Biochemist: How does a small helical binder grip a surface made mostly of greasy side chains, with a few asparagines to offer hydrogen bonds? That is the problem at this site on an SCP2 domain-containing protein.

The target is: MSDFDPTNFANVGPKEFAQLVKSTPDDKLAEVMSGDLRGKILSEVFNRMPTLFRADRAGSTNAVIHWNITGRADGGTDTYEIVIENGTCTVSETPTRDPKLSLTMGPVEFLKIVSGGGNPVMMFMTGKLKAKGDLGLAANIANLFDIPKA

The starting minibinder is: MNEDVLEIVRLFEENSEGNEEFLRFIRKALEEGGGAEDVVILAILMKAKEKEEDELYERLIEIAERYLRQ

This is the structural model for those sequences.
């Protein structure tokens, strides 16, 4: 009955991605992120983050941020490293540095946060989002990215 | 700026010592523009929970719930 095609999550631009996340029920998002497309989706989303970065707001910010996305099929966690340094933003799928801020969340929560469709305060209050490290930097870092809204 | 966000910041400032550098980052984030309110609330809630300030945390939660109803 449904024309749902999960490969669209890996093959659309940022605005279309946000619209897909907003229009997709949570159980379907969880299904997509527990399957074969998880790795491609995470890689596509994280590698877009440098294009959303506002270097004009970065000032002298130097920070290593780890994004730990739970729910891997083997019970593990995928960690992506975002480095903000000298007005630039880079991403690595192989974290090698000590983070100033480490964020942990499930895959559905991640998709919602990067699509502007979730509320991180509610996620924290319900135990779905965890953070360790320099939380003041977290507040400042959030102003450094133009997250699209659906 | 949302008055609930201002109340959260004031309540945290009044009830938590030794967080001067954290508060400086919070104020900088709020000055730099829209979209920071949720993240600021999040950072304050996490800081209060990290410090195990249970009474402060519960008061902050009440205000955050009011904010989320808007």
């Amino acid at each position: 009955m449904s024309d749902f095609d999960p490969t669209n999550f890996a093959n659309v631009g940022p605005k279309e991605f946000a619209q897909l996340v907003k229009s997709t029920p949570d159980d379907k998002l969880a299904e997509v992120m527990s399957g074969d497309l998880r790795g491609k989706i995470l890689s596509e989303v994280f590698n877009r983050m440098p294009t959303l970065f506002r270097a004009d707001r970065a000032g002298s910010t130097n920070a290593v941020i780890h994004w730990n996305i739970t729910g891997r099929a083997d019970g593990g966690t995928d960690t992506y490293e975002i480095v903000i340094e000298n007005g630039t933003c880079t991403v690595s799928e192989t974290p090698t540095r000590d983070p100033k801020l480490s964020l942990t969340m499930g895959p559905v929560e991640f998709l919602k946060i990067v699509s502007g469709g979730g509320n991180p305060v509610m996620m924290f209050m319900t135990g779905k989002l965890k953070a360790k490290g320099d939380l003041g930097l977290a507040a400042n870092i959030a102003n450094l990215f133009d997250i699209p809204k659906a | 700026m949302n008055e609930d966000v201002l109340e959260i910041v004031r309540l945290f400032e009044e009830n938590s010592e030794g967080n001067e550098e954290f508060l400086r980052f919070i104020r900088k984030a709020l000055e730099e523009g829209g979209g920071a309110e949720d993240v600021v609330i999040l950072a304050i809630l996490m800081k209060a929970k990290e410090k195990e300030e249970d009474e402060l945390y519960e008061r902050l939660i009440e205000i955050a719930e009011r904010y989320l109803r808007q």

Structural biologist: All structures and outcomes here are computed, and none is confirmed by experiment. The binder has 70 residues, so any number above 100 belongs to the target. Initially, binder helix 2 meets Leu135 and Gly136, helix 3 crosses the hydrophobic patch around Phe124, and helix 4 lies against Met125 and its neighbors.

Biochemist: The first candidate is D38T, in helix 3, where Asp38 only grazes Asn119 and Val121. Is that beneficial, detrimental or neutral?

Structural biologist: Neutral, by prediction. Thr38 just brushes Pro120 and Val121, so neither side chain seems to contribute much in this setting. The starting sequence remains our working design.

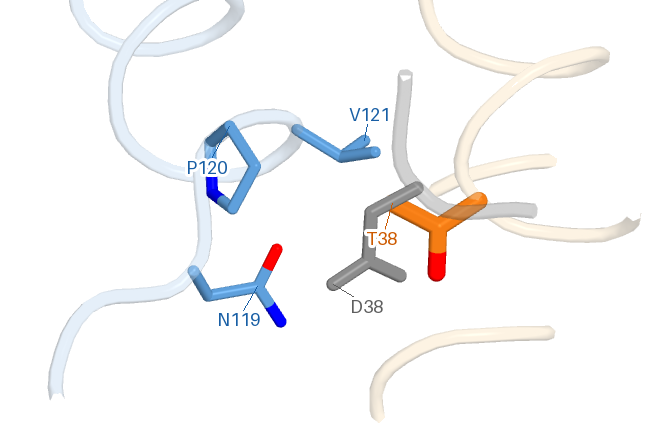
D38T beside target Asn119, Pro120 and Val121, with the old side chain gray, the new one orange and target residues blue. These views use one predicted model apiece and draw its polar contacts as dashes; the text goes by what most predictions agree on, which may be fewer bonds.

Biochemist: Ala43, also in helix 3, hardly reaches Leu135 and Ala139. What is the verdict on A43V: tighter, looser or the same?

Structural biologist: Much tighter, as modelled. Val43 rests against Ala138 and Ala139, and the backbone of Phe25 gains a hydrogen bond to Asn140. Valine's two extra methyl groups probably fill space over the small target alanines. This swap joins the working design.

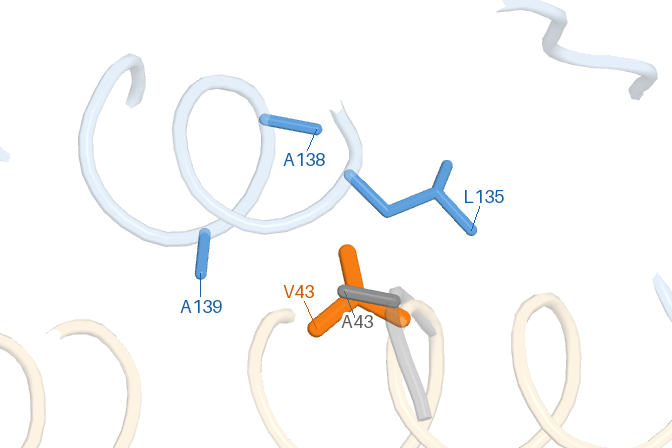
A43V with target Leu135, Ala138 and Ala139.

Biochemist: One helical turn away, Val39 sits against Ala139. Does V39F leave binding unchanged?

Structural biologist: No, predicted binding drops sharply. Phe39 reaches Pro120 and Ala142 as well as Ala139, but the bond from Phe25 to Asn140 disappears. The ring may wedge the surfaces out of register despite touching more residues.

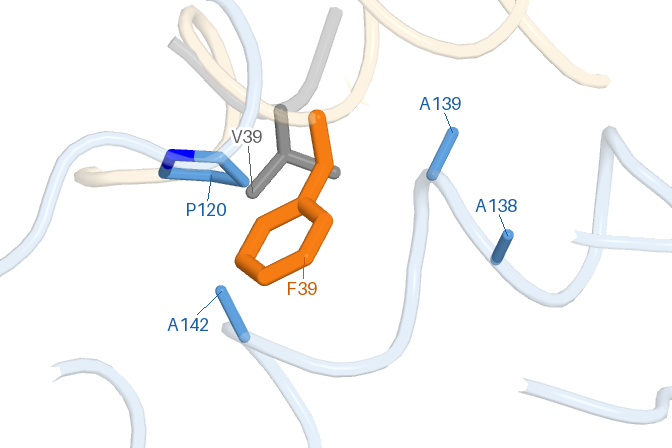
V39F with target Pro120, Ala138, Ala139 and Ala142.

Biochemist: In helix 2, Phe22 lies on Leu135 and Gly136. Does the binder hold the target better with F22M?

Structural biologist: No, it is predicted to do far worse. Met22 keeps only Gly136, and Phe25 now leans on Asn140 without the hydrogen bond. Glycine leaves a flat patch of exposed backbone, which a ring probably covers better than a flexible chain.

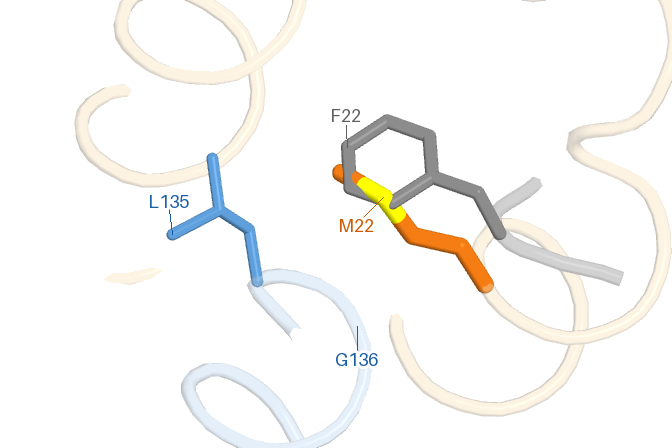
F22M with target Leu135 and Gly136.

Biochemist: What happens if that same ring over Leu135 and Gly136 becomes an amide, with F22N?

Structural biologist: Computed binding gets much weaker. Asn22 has no lasting contact, and the bond to Asn140 is lost. New contacts from Phe25 to Ala139, Asp38 to Val121 and Ala64 to Met125 don't compensate. Asparagine looks too short and polar for this patch, so Phe22 stays.

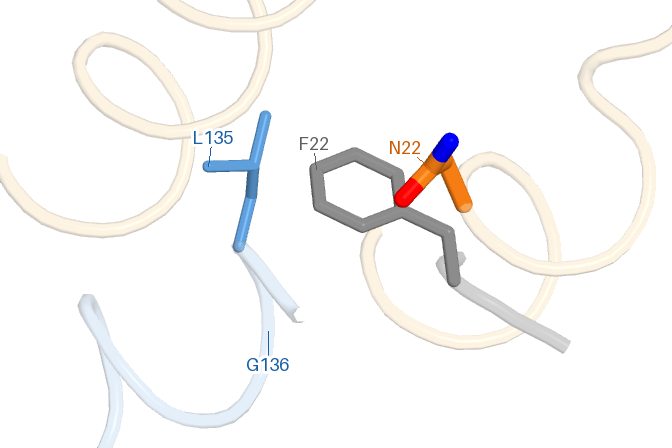
F22N with target Leu135 and Gly136.

Biochemist: Ile63, in helix 4, makes no consistent contact with the target. Would you label I63V beneficial, detrimental or neutral?

Structural biologist: Neutral in the prediction. Val63 doesn't engage the target either, so the missing carbon presumably matters little. The working design keeps isoleucine.

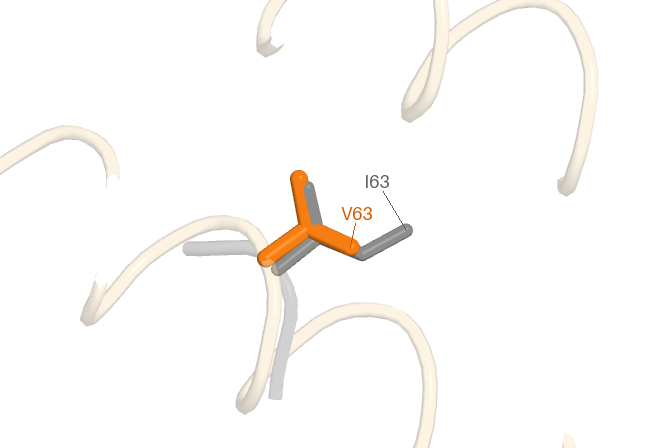
I63V, with no target residue near enough to be drawn.

Biochemist: Back to Val39 and its contact with Ala139. Is binding tighter, looser or the same with V39A?

Structural biologist: Far looser, the prediction says. Ala39 still touches Ala139, but Phe25 loses its bond to Asn140. Since both a larger and a smaller residue do badly, valine may act as a spacer that sets how the binder sits.

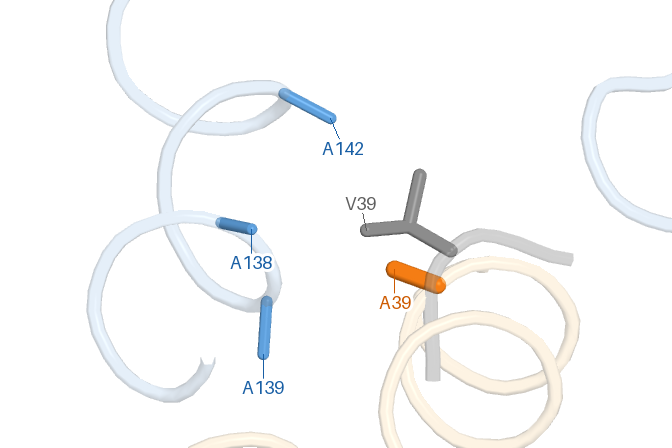
V39A with target Ala138, Ala139 and Ala142.

Biochemist: Phe25, in helix 2, contacts Gly136 and makes that backbone bond to Asn140. Is binding unchanged by F25S?

Structural biologist: No, predicted binding goes up a great deal. Ser25 preserves both interactions, and Asp38 gains a hydrogen bond to Asn119. Neither local contact requires the ring, and removing its bulk may let the binder settle more favorably. The working design now carries A43V and F25S.

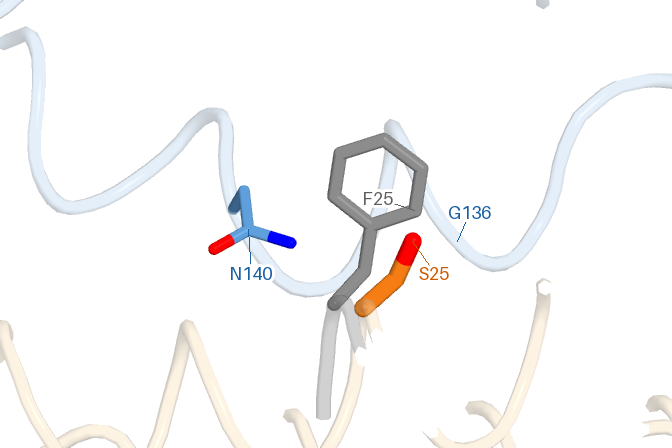
F25S with target Gly136 and Asn140.

Biochemist: With Ser25 in place, Val39 still rests on Ala139. Does V39F give better binding in this background?

Structural biologist: No, worse, as computed. Phe39 trades Ala139 for Pro120 and Ala142. Ala29 gains contact with Asn140 and a backbone bond to Asn143, which Glu32 also touches. However, Asp38 loses its bond to Asn119, Leu42 leaves Val121, and Met46 leaves Leu129. The ring seems to tip the binder toward one edge of the site.

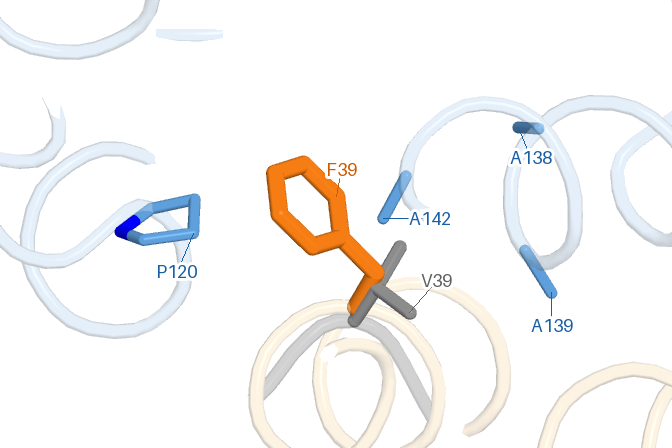
V39F in the Ser25 background, with target Pro120, Ala138, Ala139 and Ala142.

Biochemist: Met46, in helix 3, nestles among Phe124, Leu129, Ala131 and Leu135. What happens if we go with M46E?

Structural biologist: Binding is expected to weaken. Glu46 keeps all those neighbors except Leu129. Ala29 gains interactions with Asn140 and Asn143, but Asp38 exchanges its Asn119 bond for contact with Pro120, Leu42 loses Val121, and Val43 loses Ala139. The likely cost is stripping water from a carboxylate in a nonpolar pocket.

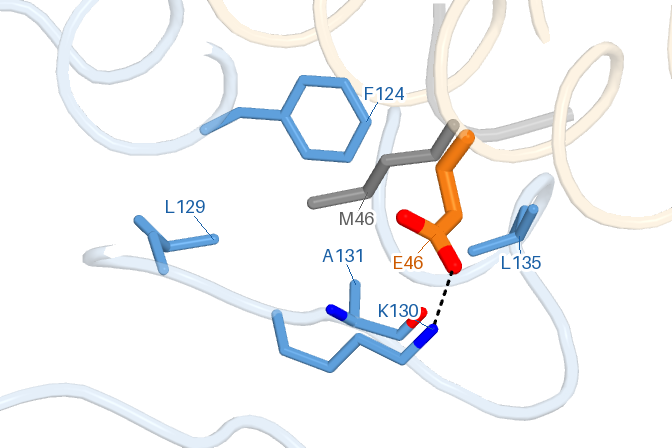
M46E with target Phe124, Leu129, Lys130, Ala131 and Leu135.

Biochemist: Next door, Leu45 spans Phe124 and Met125. Choose a label for L45V: beneficial, detrimental or neutral.

Structural biologist: Detrimental to predicted binding. Val45 holds Phe124 but loses Met125, while Asp38 picks up Pro120. Valine is probably too short to bridge both residues, and it also favors a helix less than leucine does.

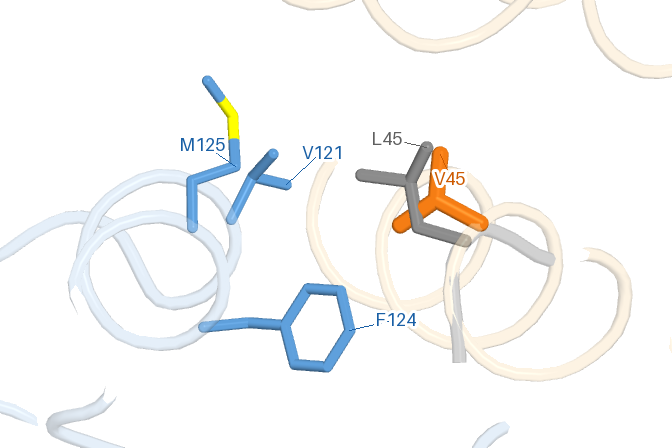
L45V with target Val121, Phe124 and Met125.

Biochemist: Ala29, in helix 2, touches Ala139 and bonds through its backbone to Asn140. Your verdict on A29N: tighter, looser or the same?

Structural biologist: Looser, as modelled. Asn29 forms a hydrogen bond to the backbone of Ala139, but both earlier interactions go. That is plausibly a poor exchange, since an amide must give up bonds to water before it can make one here.

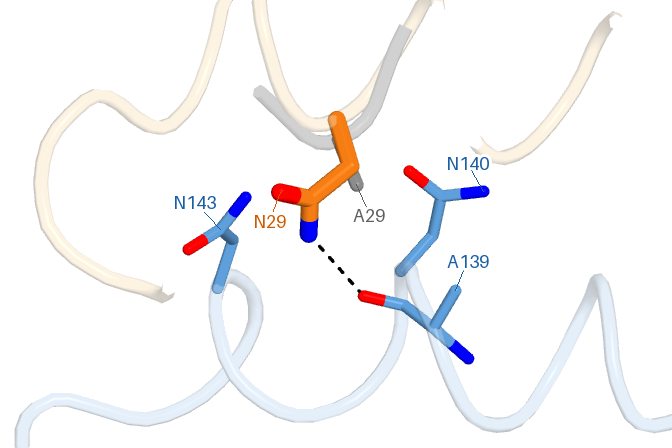
A29N with target Ala139, Asn140 and Asn143.

Biochemist: Val43 covers Ala138 and Ala139. Does V43F leave binding where it is?

Structural biologist: No, computed binding falls steeply. Phe43 keeps both alanines and adds Leu135, and Val39 gains Ala142, so the contacts alone don't explain it. My inference is that alanine underfills this space, valine fits and phenylalanine crowds it.

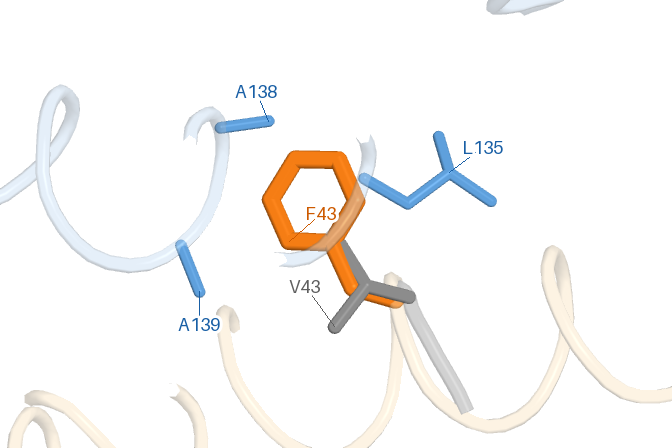
V43F with target Leu135, Ala138 and Ala139.

Biochemist: In the working design, Asp38 hydrogen-bonds to Asn119. Does a candidate with D38F bind better?

Structural biologist: No, far worse by prediction. Phe38 lies against Val121, and its side chain cannot make that bond. Threonine is tolerated in the starting design, where the bond is absent, so the penalty here may reflect the lost polar partner, the ring's bulk or both.

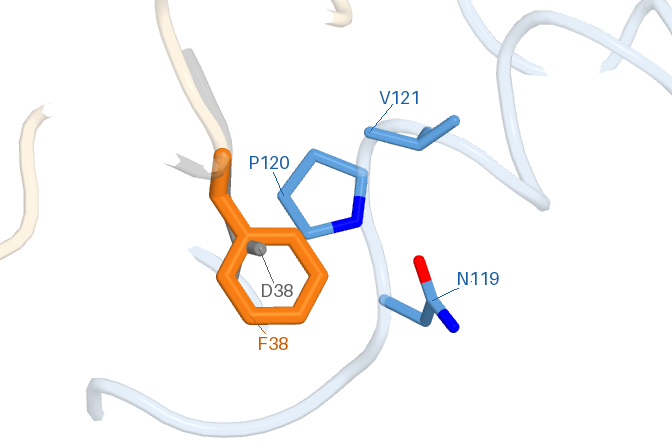
D38F with target Asn119, Pro120 and Val121.

Biochemist: Near the end of helix 4, Leu68 contacts Val121, Met122 and Met125. What does L68Y do to binding?

Structural biologist: It weakens in the prediction. Tyr68 keeps Val121 but leaves both methionines for Asn119, and Asp38 loses its bond to that asparagine. The longer, polar-tipped ring probably fits the greasy patch less well and may disturb the neighboring pair.

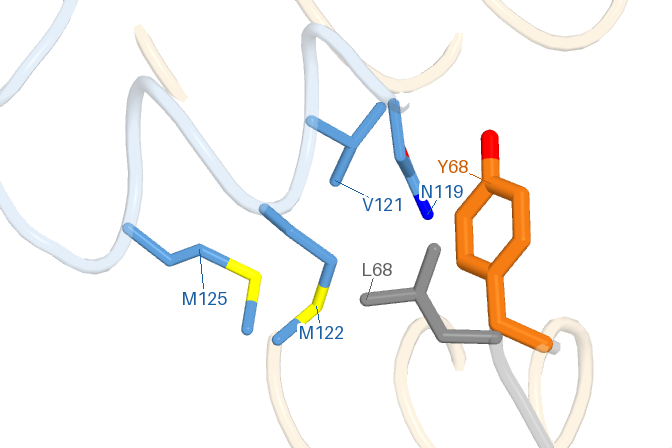
L68Y with target Asn119, Val121, Met122 and Met125.

Biochemist: Take Met46 again, amid Phe124, Leu129, Ala131 and Leu135. Is M46L beneficial, detrimental or neutral?

Structural biologist: Neutral, as computed. Leu46 retains only Phe124 and Leu135. Leu42 also loses Pro120 and Val121, and Leu45 loses Met125, while Asp38 gains Pro120. That such losses are tolerated suggests nonpolar character at 46 matters more than the exact contacts. The working design keeps methionine.

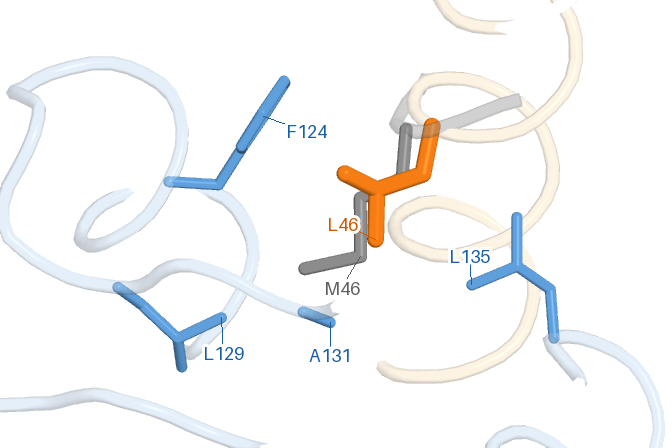
M46L with target Phe124, Leu129, Ala131 and Leu135.

Biochemist: Tyr57, in helix 4, leans on Phe124. Tighter, looser or the same with Y57F?

Structural biologist: About the same, by prediction. Phe57 still meets Phe124, and Asp38 adds Pro120. The ring apparently supplies the contact with little help from the hydroxyl. This swap isn't carried forward.

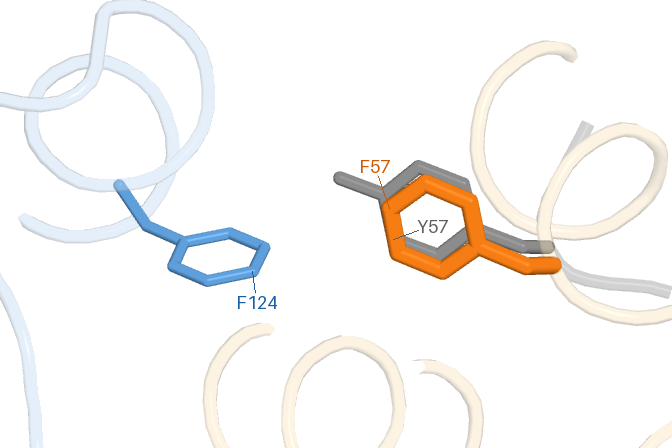
Y57F with target Phe124.

Biochemist: A turn along that helix, Ile61 touches Met125. Does I61V leave binding unchanged?

Structural biologist: Yes, modelled binding is essentially unchanged. Val61 still reaches Met125, so a slightly smaller branched side chain seems sufficient. With no gain from the swap, Ile61 stays.

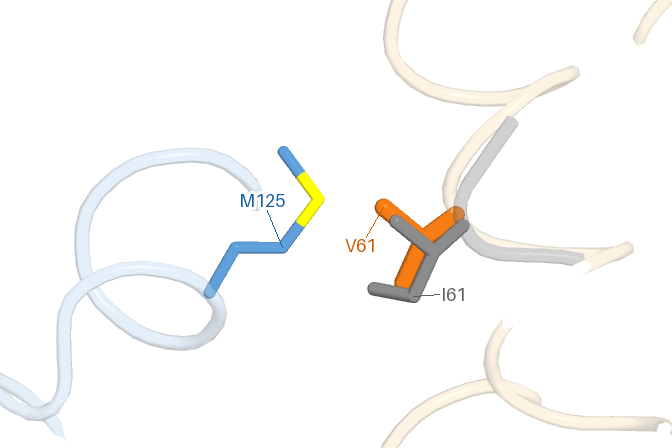
I61V with target Met125.

Biochemist: M46D puts aspartate where methionine meets Phe124, Leu129, Ala131 and Leu135. Does that candidate bind better?

Structural biologist: No, it is predicted to bind far worse. Asp46 touches only Phe124 and Leu135. Ala29 and Asp38 change partners as they do with glutamate, Leu42 loses Val121, and Val43 loses Ala138. Leucine at 46 touches the same two residues without penalty, which points to buried charge as the problem. Glutamate may suffer less because its longer chain lets the charge reach toward water.

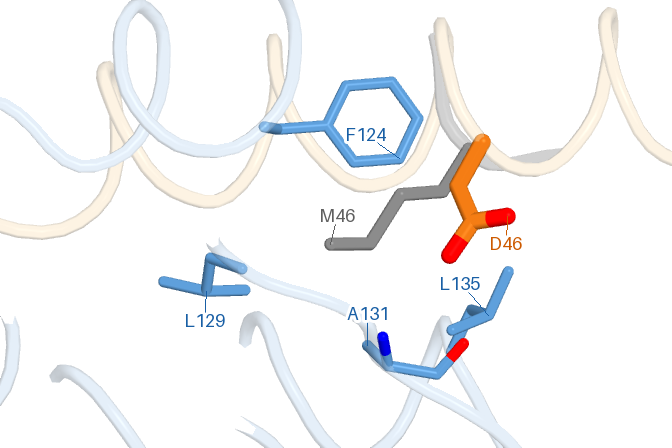
M46D with target Phe124, Leu129, Ala131 and Leu135.

Biochemist: Which design comes out best overall?

Structural biologist: The one with A43V and F25S, which has a confidently modelled interface and is predicted to bind far better than the start.

Its sequence is: MNEDVLEIVRLFEENSEGNEEFLRSIRKALEEGGGAEDVVILVILMKAKEKEEDELYERLIEIAERYLRQ

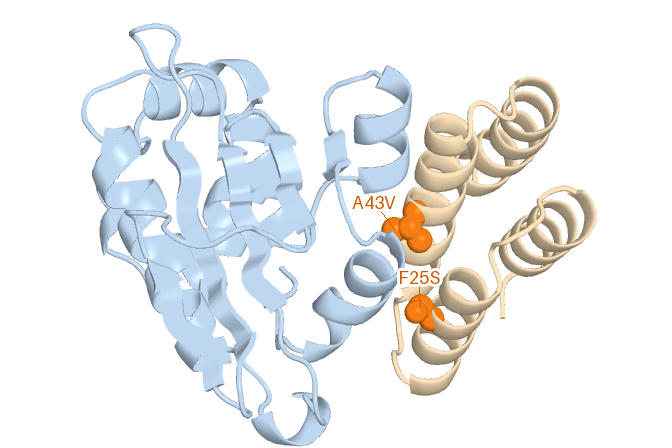
The final complex, with the target pale blue, the binder pale orange and the changed side chains, Ser25 and Val43, as orange spheres.

Biochemist: So what does this target want from a binder?

Structural biologist: The predictions favor a hydrophobic center, with binder Leu42, Leu45 and Met46 gathered around target Phe124. Position 46 accepts methionine or leucine, and position 45 prefers leucine's reach. In helix 4, Leu68 suits the target's Val121, Met122 and Met125, while 57 takes tyrosine or phenylalanine and 61 takes isoleucine or valine.

Along the target helix from Leu135 to Asn140, size appears decisive. The favored binder residues are phenylalanine at 22, a small serine at 25, alanine at 29 and valine at both 39 and 43. Hydrogen bonds flank the greasy center, from the backbone at 25 and 29 to target Asn140 and from Asp38 to target Asn119.

The predictions argue against acidic residues at 46, an amide at 29, aromatic rings at 38, 39, 43 or 68, losing the ring at 22, and shortening 39 or 45. They favor side chains sized to the local surface, even where a bulkier one would touch more of the target.